Researcher: The target is a nuclease-related domain-containing protein from Methanobacterium, possibly just one domain of it.

Target sequence: MYNDVNLPGKRGNIDHVVIGPTGIYVIETKNYSGSYRIKGNEWLYHKHGKYKKLKNNPGTQVRRNTVHLINFLNEKGISTKNTWITSLVAFICPDFKVLQTPQTYKVLLPQTVTDYILKGKKEANMNLLGRAALELEPNCVELTFVK

Starting minibinder: QRLSPEELAAEVLRRALRLLARAEETGDEEPIREARRILREFARRAPDTPERQEAAFEVIAFFIRERRRRRRRQ

Folding the sequences together gives this model.
């Protein structure tokens, strides 16, 4: 797992990227206080007795980071067409509920992320995963664990 | 003379690790860049079977892990 990934020419960090036998996972971790409801790609937060739409929610952030990763890999000559790339939000919040599952990412409790990754389908083309790992390694602050 | 896929993978890894050791000894990053070039070329020419592709992935993963382990000891 690569932590605090800083891609050239991109704004902001990617919290975590995991590359393993089941593909590539882009992970945004958020710890919010208060009450949240997730409705498809919209996040709603409770304020003064009503729910308001959260601008620039964690789902939008993780999808933007996933696109940046895809662009970075393509710039390095690594095609992502046949590579499973999954966007995850690891969410810590005292009161939240997913009312409708997001279309383009998954919201998980942090303690379930590893199991979710390990249960994924094994990629047919491990070669591209190795090449992706090689290009990401110099852009990370901290290394993930073993294979 | 043709090396088996395992023999080729071992040779590639040995070359990459030798360069990693050289970078650690000298403090120079150029040997690490060269090791990456060697590993990129090896991955680009990866064998045509799933087992051999997995072996190439494991060679790269081992190199990355070893490089990071040595950096932490500094």
């Amino acid at each position: 797992m690569y932590n605090d990934v800083n891609l050239p020419g991109k704004r902001g960090n990617i919290d975590h990227v995991v590359i393993g036998p089941t593909g590539i996972y882009v992970i945004e971790t958020k710890n919010y206080s208060g009450s949240y409801r997730i409705k498809g790609n919209e996040w709603l937060y409770h304020k003064h007795g009503k729910y308001k739409k959260l601008k620039n929610n964690p789902g939008t952030q993780v999808r933007r980071n996933t696109v940046h990763l895809i662009n970075f890999l393509n710039e390095k000559g690594i095609s992502t067409k046949n590579t499973w790339i999954t966007s995850l939000v690891a969410f810590i919040c005292p009161d939240f509920k997913v009312l409708q599952t997001p279309q383009t990412y998954k919201v998980l409790l942090p303690q379930t992320v590893t199991d979710y990754i390990l249960k994924g389908k094994k990629e047919a083309n491990m070669n591209l995963l190795g090449r992706a790992a090689l290009e990401l390694e110099p852009n990370c602050v901290e290394l993930t664990f073993v294979k | 003379q043709r090396l088996s896929p395992e023999e080729l993978a071992a040779e590639v890894l040995r070359r990459a690790l030798r360069l990693l050791a050289r970078a650690e000894e000298t403090g120079d990053e150029e040997p690490i860049r060269e090791a990456r070039r060697i590993l990129r070329e090896f991955a680009r020419r990866a064998p045509d079977t799933p087992e051999r592709q997995e072996a190439a992935f494991e060679v790269i993963a081992f190199f990355i892990r070893e490089r990071r382990r040595r950096r932490r000891r500094q």

Modeller: Every structure and outcome here is a computed prediction, not a measurement.

Researcher: Would swapping in L39E, E58M and I64R change the binder's predicted binding?

Modeller: Yes, it binds more weakly, with no reliable pose. In the parent, the best design so far, Leu39 and Ile64 pack against target Leu134. Charges plausibly suit that greasy spot poorly.

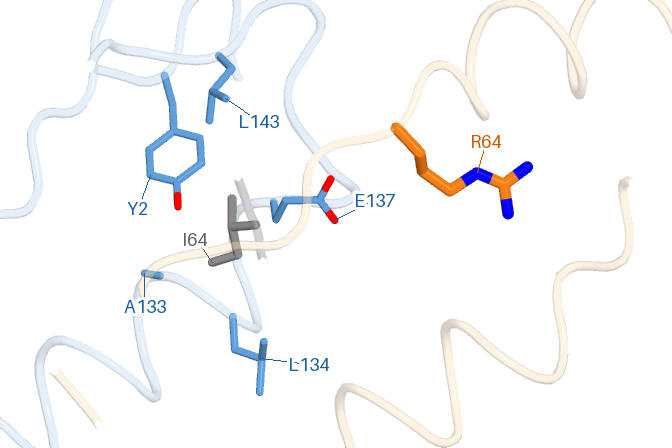
I64R, overlaid on the parent's pose, near target Ala133, Leu134 and Glu137, with old side chains gray, new ones orange and target residues blue. Throughout, dashed lines are the polar contacts of just the one model drawn; the text counts only contacts that most of the models share.

Researcher: Determine whether predicted binding rises after R36E, R44E, F57M and R68K.

Modeller: No, it falls, and the pose is uncertain. The parent's Arg36 and Arg68 form salt bridges with target Glu137, which a glutamate at 36 could repel.

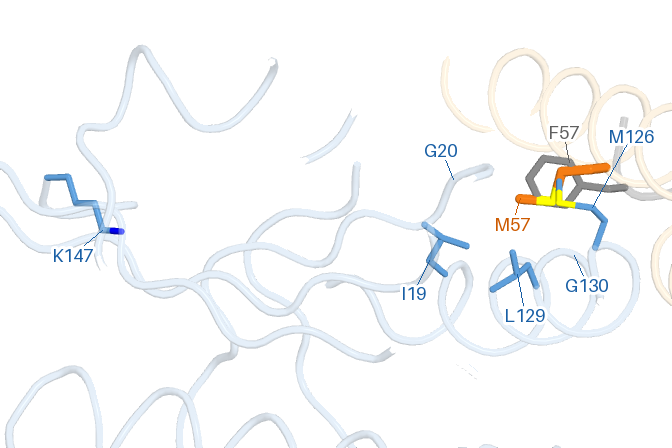
F57M near target Met126, Leu129 and Gly130.

Researcher: Could R36Q, F57Y and I64A give a tighter hold?

Modeller: No, a looser hold is predicted, without a dependable pose. Gln36 lacks the charge to pair with target Glu137, Ala64 offers less packing surface, and Tyr57 adds a hydroxyl where phenylalanine meets target Met126 and Leu129. Any could contribute.

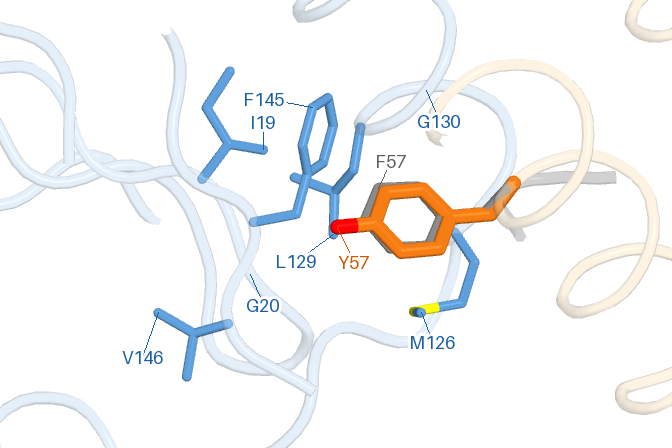
F57Y near target Met126, Leu129 and Gly130.

Researcher: Tell me if R44S, F57R and R65E compromise binding.

Modeller: Yes, predicted binding is compromised, and placement is unclear. The parent's Arg44 and Arg65 have little or no target contact, so I suspect the charge replacing Phe57's nonpolar ring.

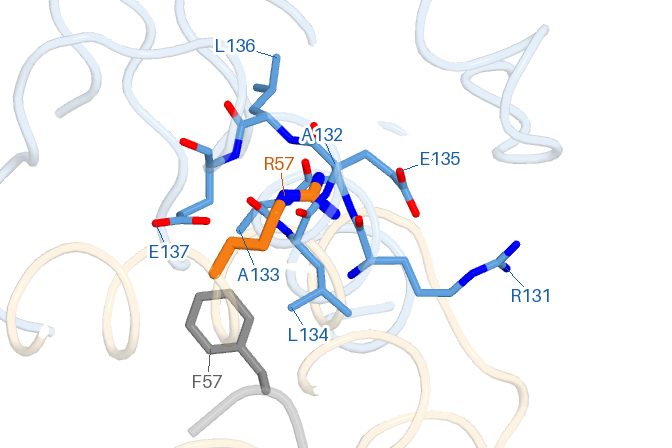
F57R, overlaid on the parent's pose, with target Arg131 through Glu137.

Researcher: Is predicted binding diminished in the L39Y, F57Y, R68K variant?

Modeller: Yes, diminished, with no settled pose. The parent's Arg68 hydrogen-bonds to the backbone of target Glu137, Cys140 and Val141. Lysine keeps the charge but probably cannot span that network, though either tyrosine may also matter.

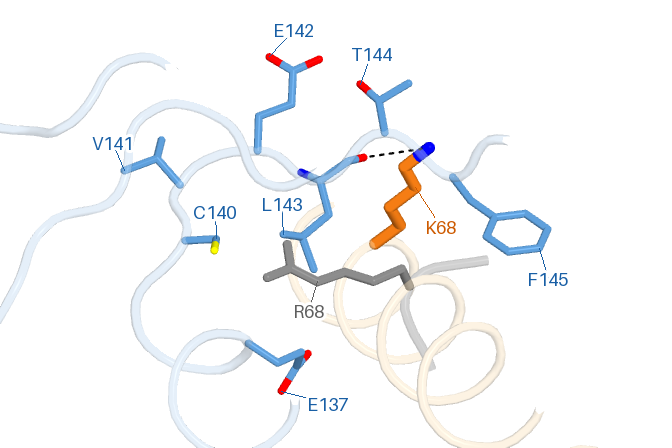
R68K near target Glu137, Cys140 and Val141.

Researcher: If L39S, Q53N and F57K went in, would the complex be more or less stable?

Modeller: Less stable, by prediction, and its arrangement is uncertain. Polar groups replace the binder's nonpolar contacts with target Leu134, Met126 and Leu129, which likely costs hydrophobic burial.

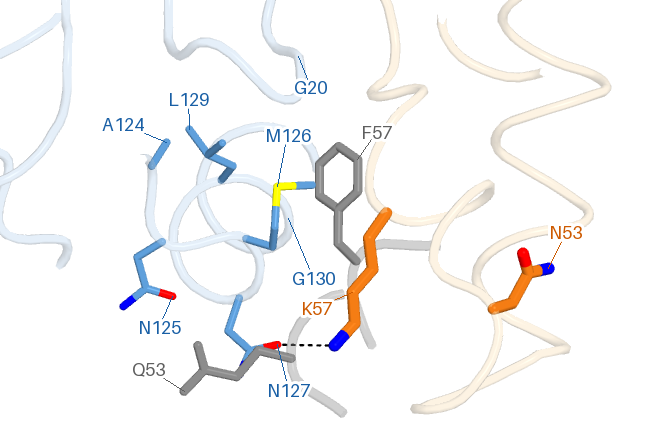
F57K and Q53N near target Met126, Asn127 and Leu129.

Researcher: Would L39T, Q53L, E54K and R72L make the binder bind any differently?

Modeller: Yes, more weakly in the model, which cannot place it reliably. Lys54 reverses the charge that pairs with target Lys122, and Thr39 may fall short of target Leu134.

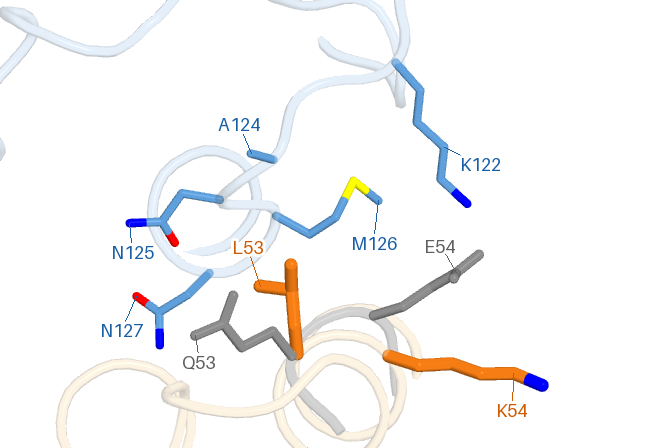
Q53L and E54K, overlaid on the parent's pose, near target Lys122, Met126 and Asn127.

Researcher: Determine whether predicted binding rises after R36Y, F57N, E58A and A61V.

Modeller: No, it falls, leaving no trustworthy pose. The binder gives up both the charge facing target Glu137 and the ring against target Met126, and this step cannot separate their effects.

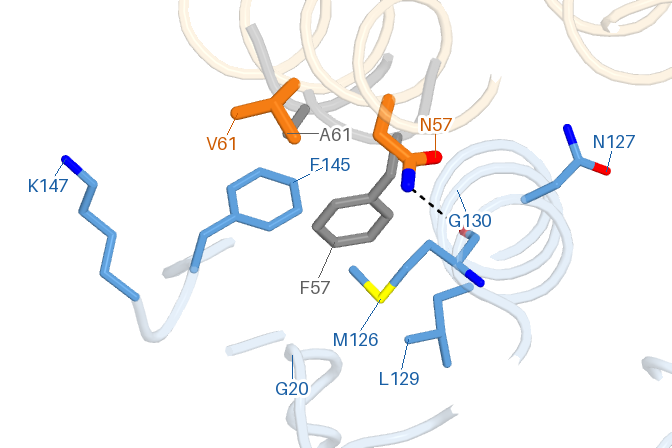
F57N and A61V near target Met126, Leu129 and Phe145.

Researcher: Could Q53M, I60M, R65W and R68A tighten the hold?

Modeller: No, the predicted hold is looser and the pose doubtful. Alanine cannot supply Arg68's salt bridge or side-chain hydrogen bonds. Met60 may also fit differently against target Gly130 and Leu134.

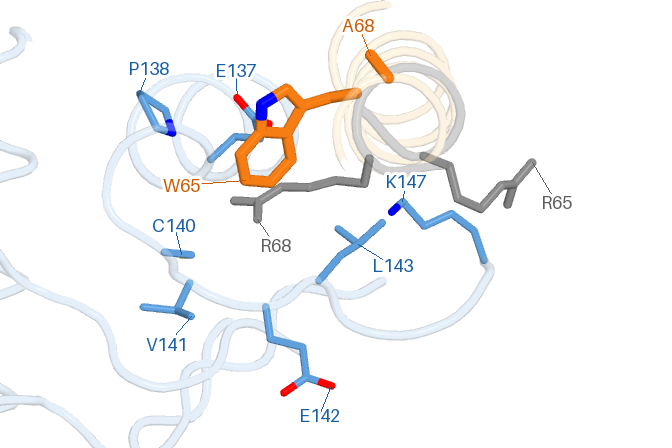
R68A and R65W, overlaid on the parent's pose, near target Glu137, Cys140 and Val141.

Researcher: Tell me if Q53G, A56F and A61E compromise binding.

Modeller: They don't; they greatly strengthen predicted binding, making this the new parent. Neither alanine made steady contact. Now Phe56 packs on target Asn127, Gly130 and Arg131, and Glu61 on target Phe145. Gly53 only grazes the Asn127 that glutamine leaned on, while binder Glu54 loses its bridge to target Lys122. Having no side chain, target Gly130 plausibly leaves room for a ring, but the three swaps share the credit.

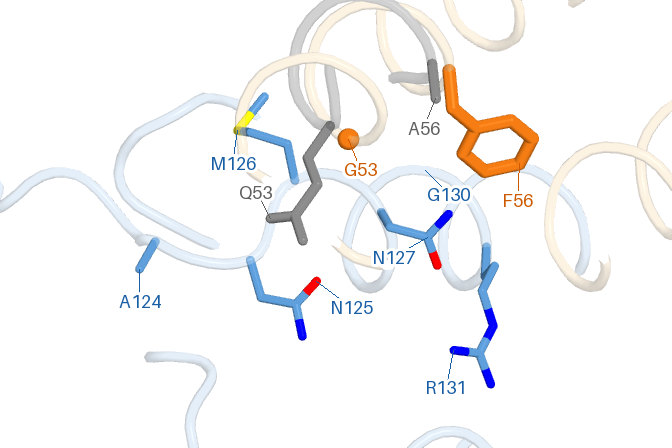
Q53G and A56F near target Asn127, Gly130 and Arg131.

Researcher: Is predicted binding diminished with L39A, R68K and R71K?

Modeller: Yes, sharply, with no reliable pose. Both arginines bridge to target Glu137 in this parent, and Leu39 meets target Leu134. Keeping the charges is not enough here; lost packing or hydrogen bonds may be why.

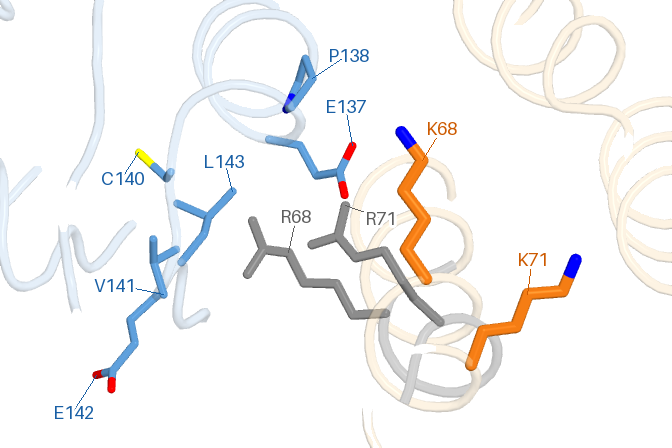
R68K and R71K, overlaid on the parent's pose, near target Glu137, Cys140 and Val141.

Researcher: With L39M, R65W and R71N, would the complex be more or less stable?

Modeller: Far less stable, the model says, and the pose is unresolved. Asn71 cannot form a salt bridge with target Glu137, flexible Met39 may fit target Leu134 less snugly, and Trp65 adds bulk near target Phe145.

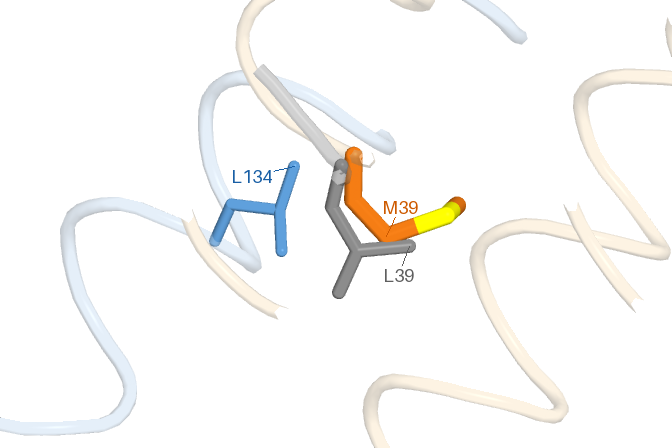
L39M near target Leu134.

Researcher: Would R36F, E58F and R65S alter binding?

Modeller: Yes, it is predicted to be much weaker, with placement uncertain. The parent's Arg36 pairs with target Glu137 and hydrogen-bonds to target Leu134's backbone, and a phenyl ring can do neither. The other two positions only brush the target.

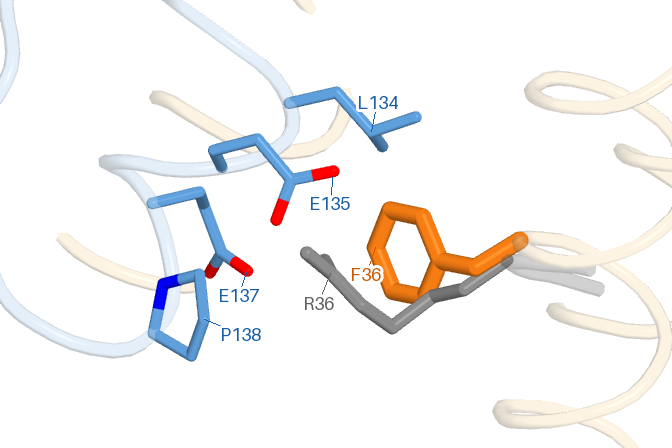
R36F, overlaid on the parent's pose, near target Leu134, Glu137 and Pro138.

Researcher: Determine whether predicted binding rises after L39I, E54D and F56L.

Modeller: No, it falls steeply, and no pose is convincing. These swaps keep polarity but change shape. Leu56 may cover target Gly130 less well than a flat ring, while Ile39 and Asp54 may miss target Leu134 and Met126.

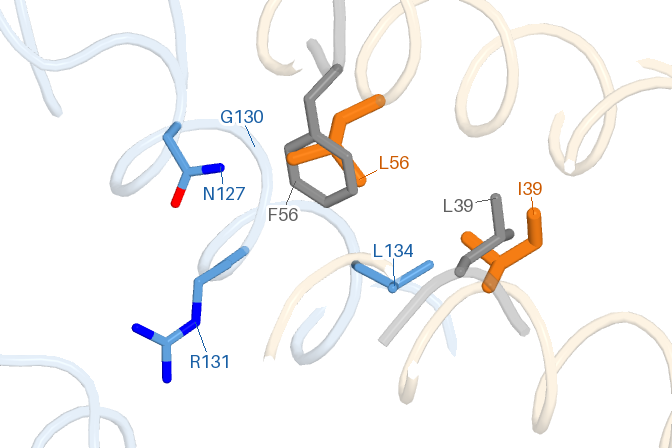
F56L and L39I near target Asn127, Gly130, Arg131 and Leu134.

Researcher: Could E6A, A16I, A46S and E58D give a tighter hold?

Modeller: Yes, a tighter hold is predicted, and this becomes the parent. Ser46, in a binder loop, gains a backbone hydrogen bond to target Asn127. Asp58 forms a salt bridge with target Lys147, which glutamate hardly reached. These bonds may explain the gain, as positions 6 and 16 make no steady contact. Meanwhile, binder Arg68 trades its bonds to target Glu137 and Cys140 for one to target Leu143's backbone.

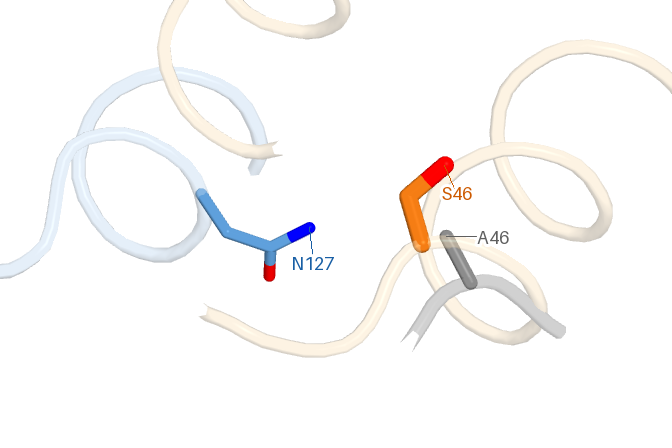
A46S near target Asn127.

Researcher: Tell me if S4T, I60V and R67L compromise binding.

Modeller: They don't; predicted binding strengthens, so these carry forward too. Val60 keeps target Gly130 and Leu134 but lets go of Ala133, and Thr4 stays off the interface. Binder positions 67 and 71 lose their salt bridges to target Glu137, while Arg68 regains its own, plus a backbone hydrogen bond. Perhaps fewer arginines compete there, though the contacts don't clearly explain the gain.

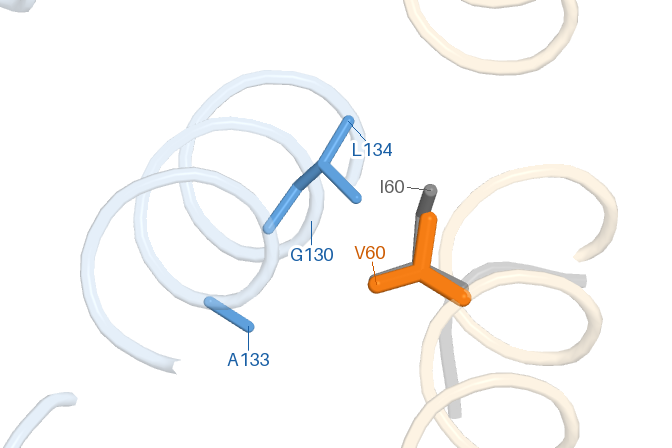
I60V near target Gly130, Ala133 and Leu134.

Researcher: Is predicted binding diminished in the F57W, V60Q, E61D, I64E variant?

Modeller: Yes, severely, without a dependable pose. The parent's Phe57 nestles among target Ile19, Met126, Leu129, Gly130 and Phe145, where tryptophan may be too large. Gln60 and Glu64 put polar groups on a largely nonpolar surface, with Glu64 also beside acidic target Glu137.

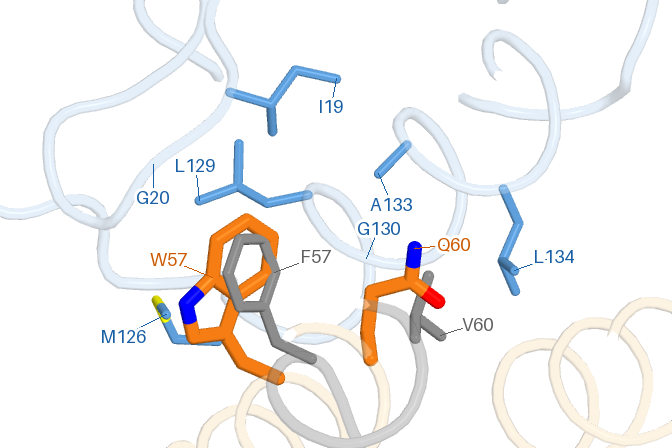
F57W and V60Q near target Met126, Leu129, Gly130 and Leu134.

Researcher: If A43V, E54M and E61F went in, would the complex be more or less stable?

Modeller: Much less stable, as modelled. All three positions keep their packing partners, but Val43 loses alanine's backbone hydrogen bond to target Asn127, and Phe61 cannot bridge to target Lys147. Binder Asp48 and Arg65 also lose hydrogen bonds, to target Asn125 and Phe145's backbone. The added bulk may prevent a close approach.

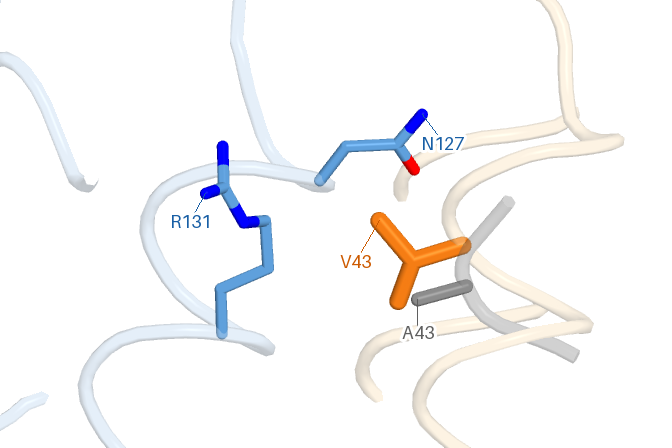
A43V near target Asn127 and Arg131.

Researcher: Would E30R, D48G and E61A leave the binder binding any differently?

Modeller: No, essentially no differently by prediction, so the parent stays. Ala61 still touches target Phe145 but lacks the bridge to Lys147. Binder positions 46 and 48 lose hydrogen bonds to target Asn127 and Asn125, and position 30 makes no steady contact. Those bonds seem dispensable here, so losing the Lys147 bridge is unlikely to explain the previous step alone.

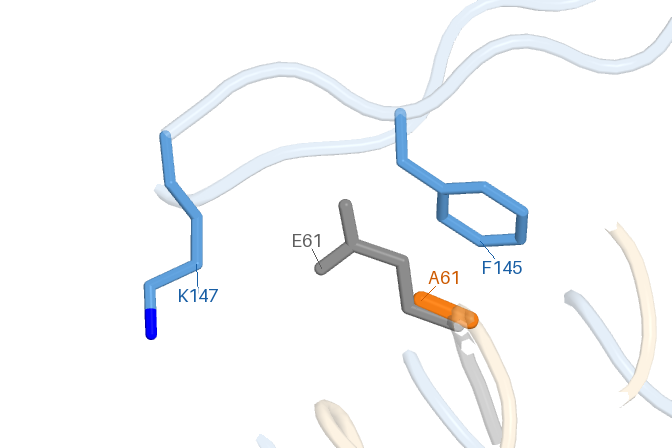
E61A near target Phe145 and Lys147.

Researcher: Which design is best overall, and what does this target want?

Modeller: The current parent, which carries Q53G, A56F, A61E, E6A, A16I, A46S, E58D, S4T, I60V and R67L. It is predicted to bind far better than the start, with a confidently modelled interface.

Final sequence: QRLTPAELAAEVLRRILRLLARAEETGDEEPIREARRILREFARRSPDTPERGEAFFDVVEFFIRELRRRRRRQ

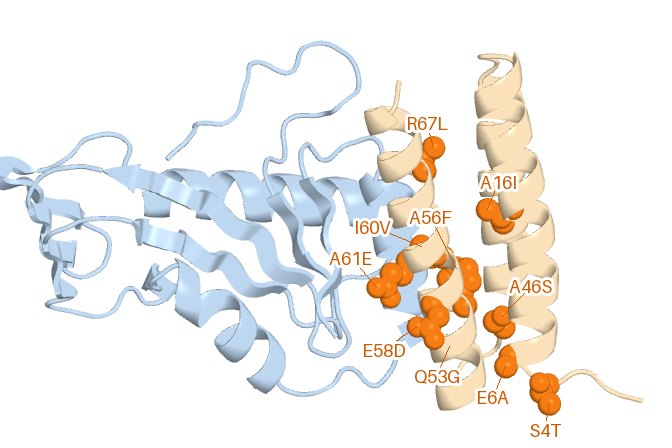
The whole final complex, with the target pale blue, the binder pale orange and side chains that differ from the start as orange spheres.

Modeller: The predictions favor a nonpolar core against the target helix running from Met126 to Glu137. On the binder, that means phenylalanines at 56 and 57 around target Gly130, Leu39, Val60 and Phe63 against target Leu134, and Ile64 reaching target Leu143 and Phe145.

Around that core, they favor complementary charges: binder Arg36 and Arg68 for target Glu137, with Arg68 also bonding to the nearby backbone, Arg40 for target Glu135, and an acid at 58 for target Lys147. Small Ala43 suits the approach to target Asn127, while the charges at 48, 61 and 67 look optional.

They disfavor polar or charged groups in the core, extra bulk at 43 or 57, and replacing Leu39, Arg36 or Arg68, even with similar residues. Since every step combines swaps, each preference for a single position remains an inference.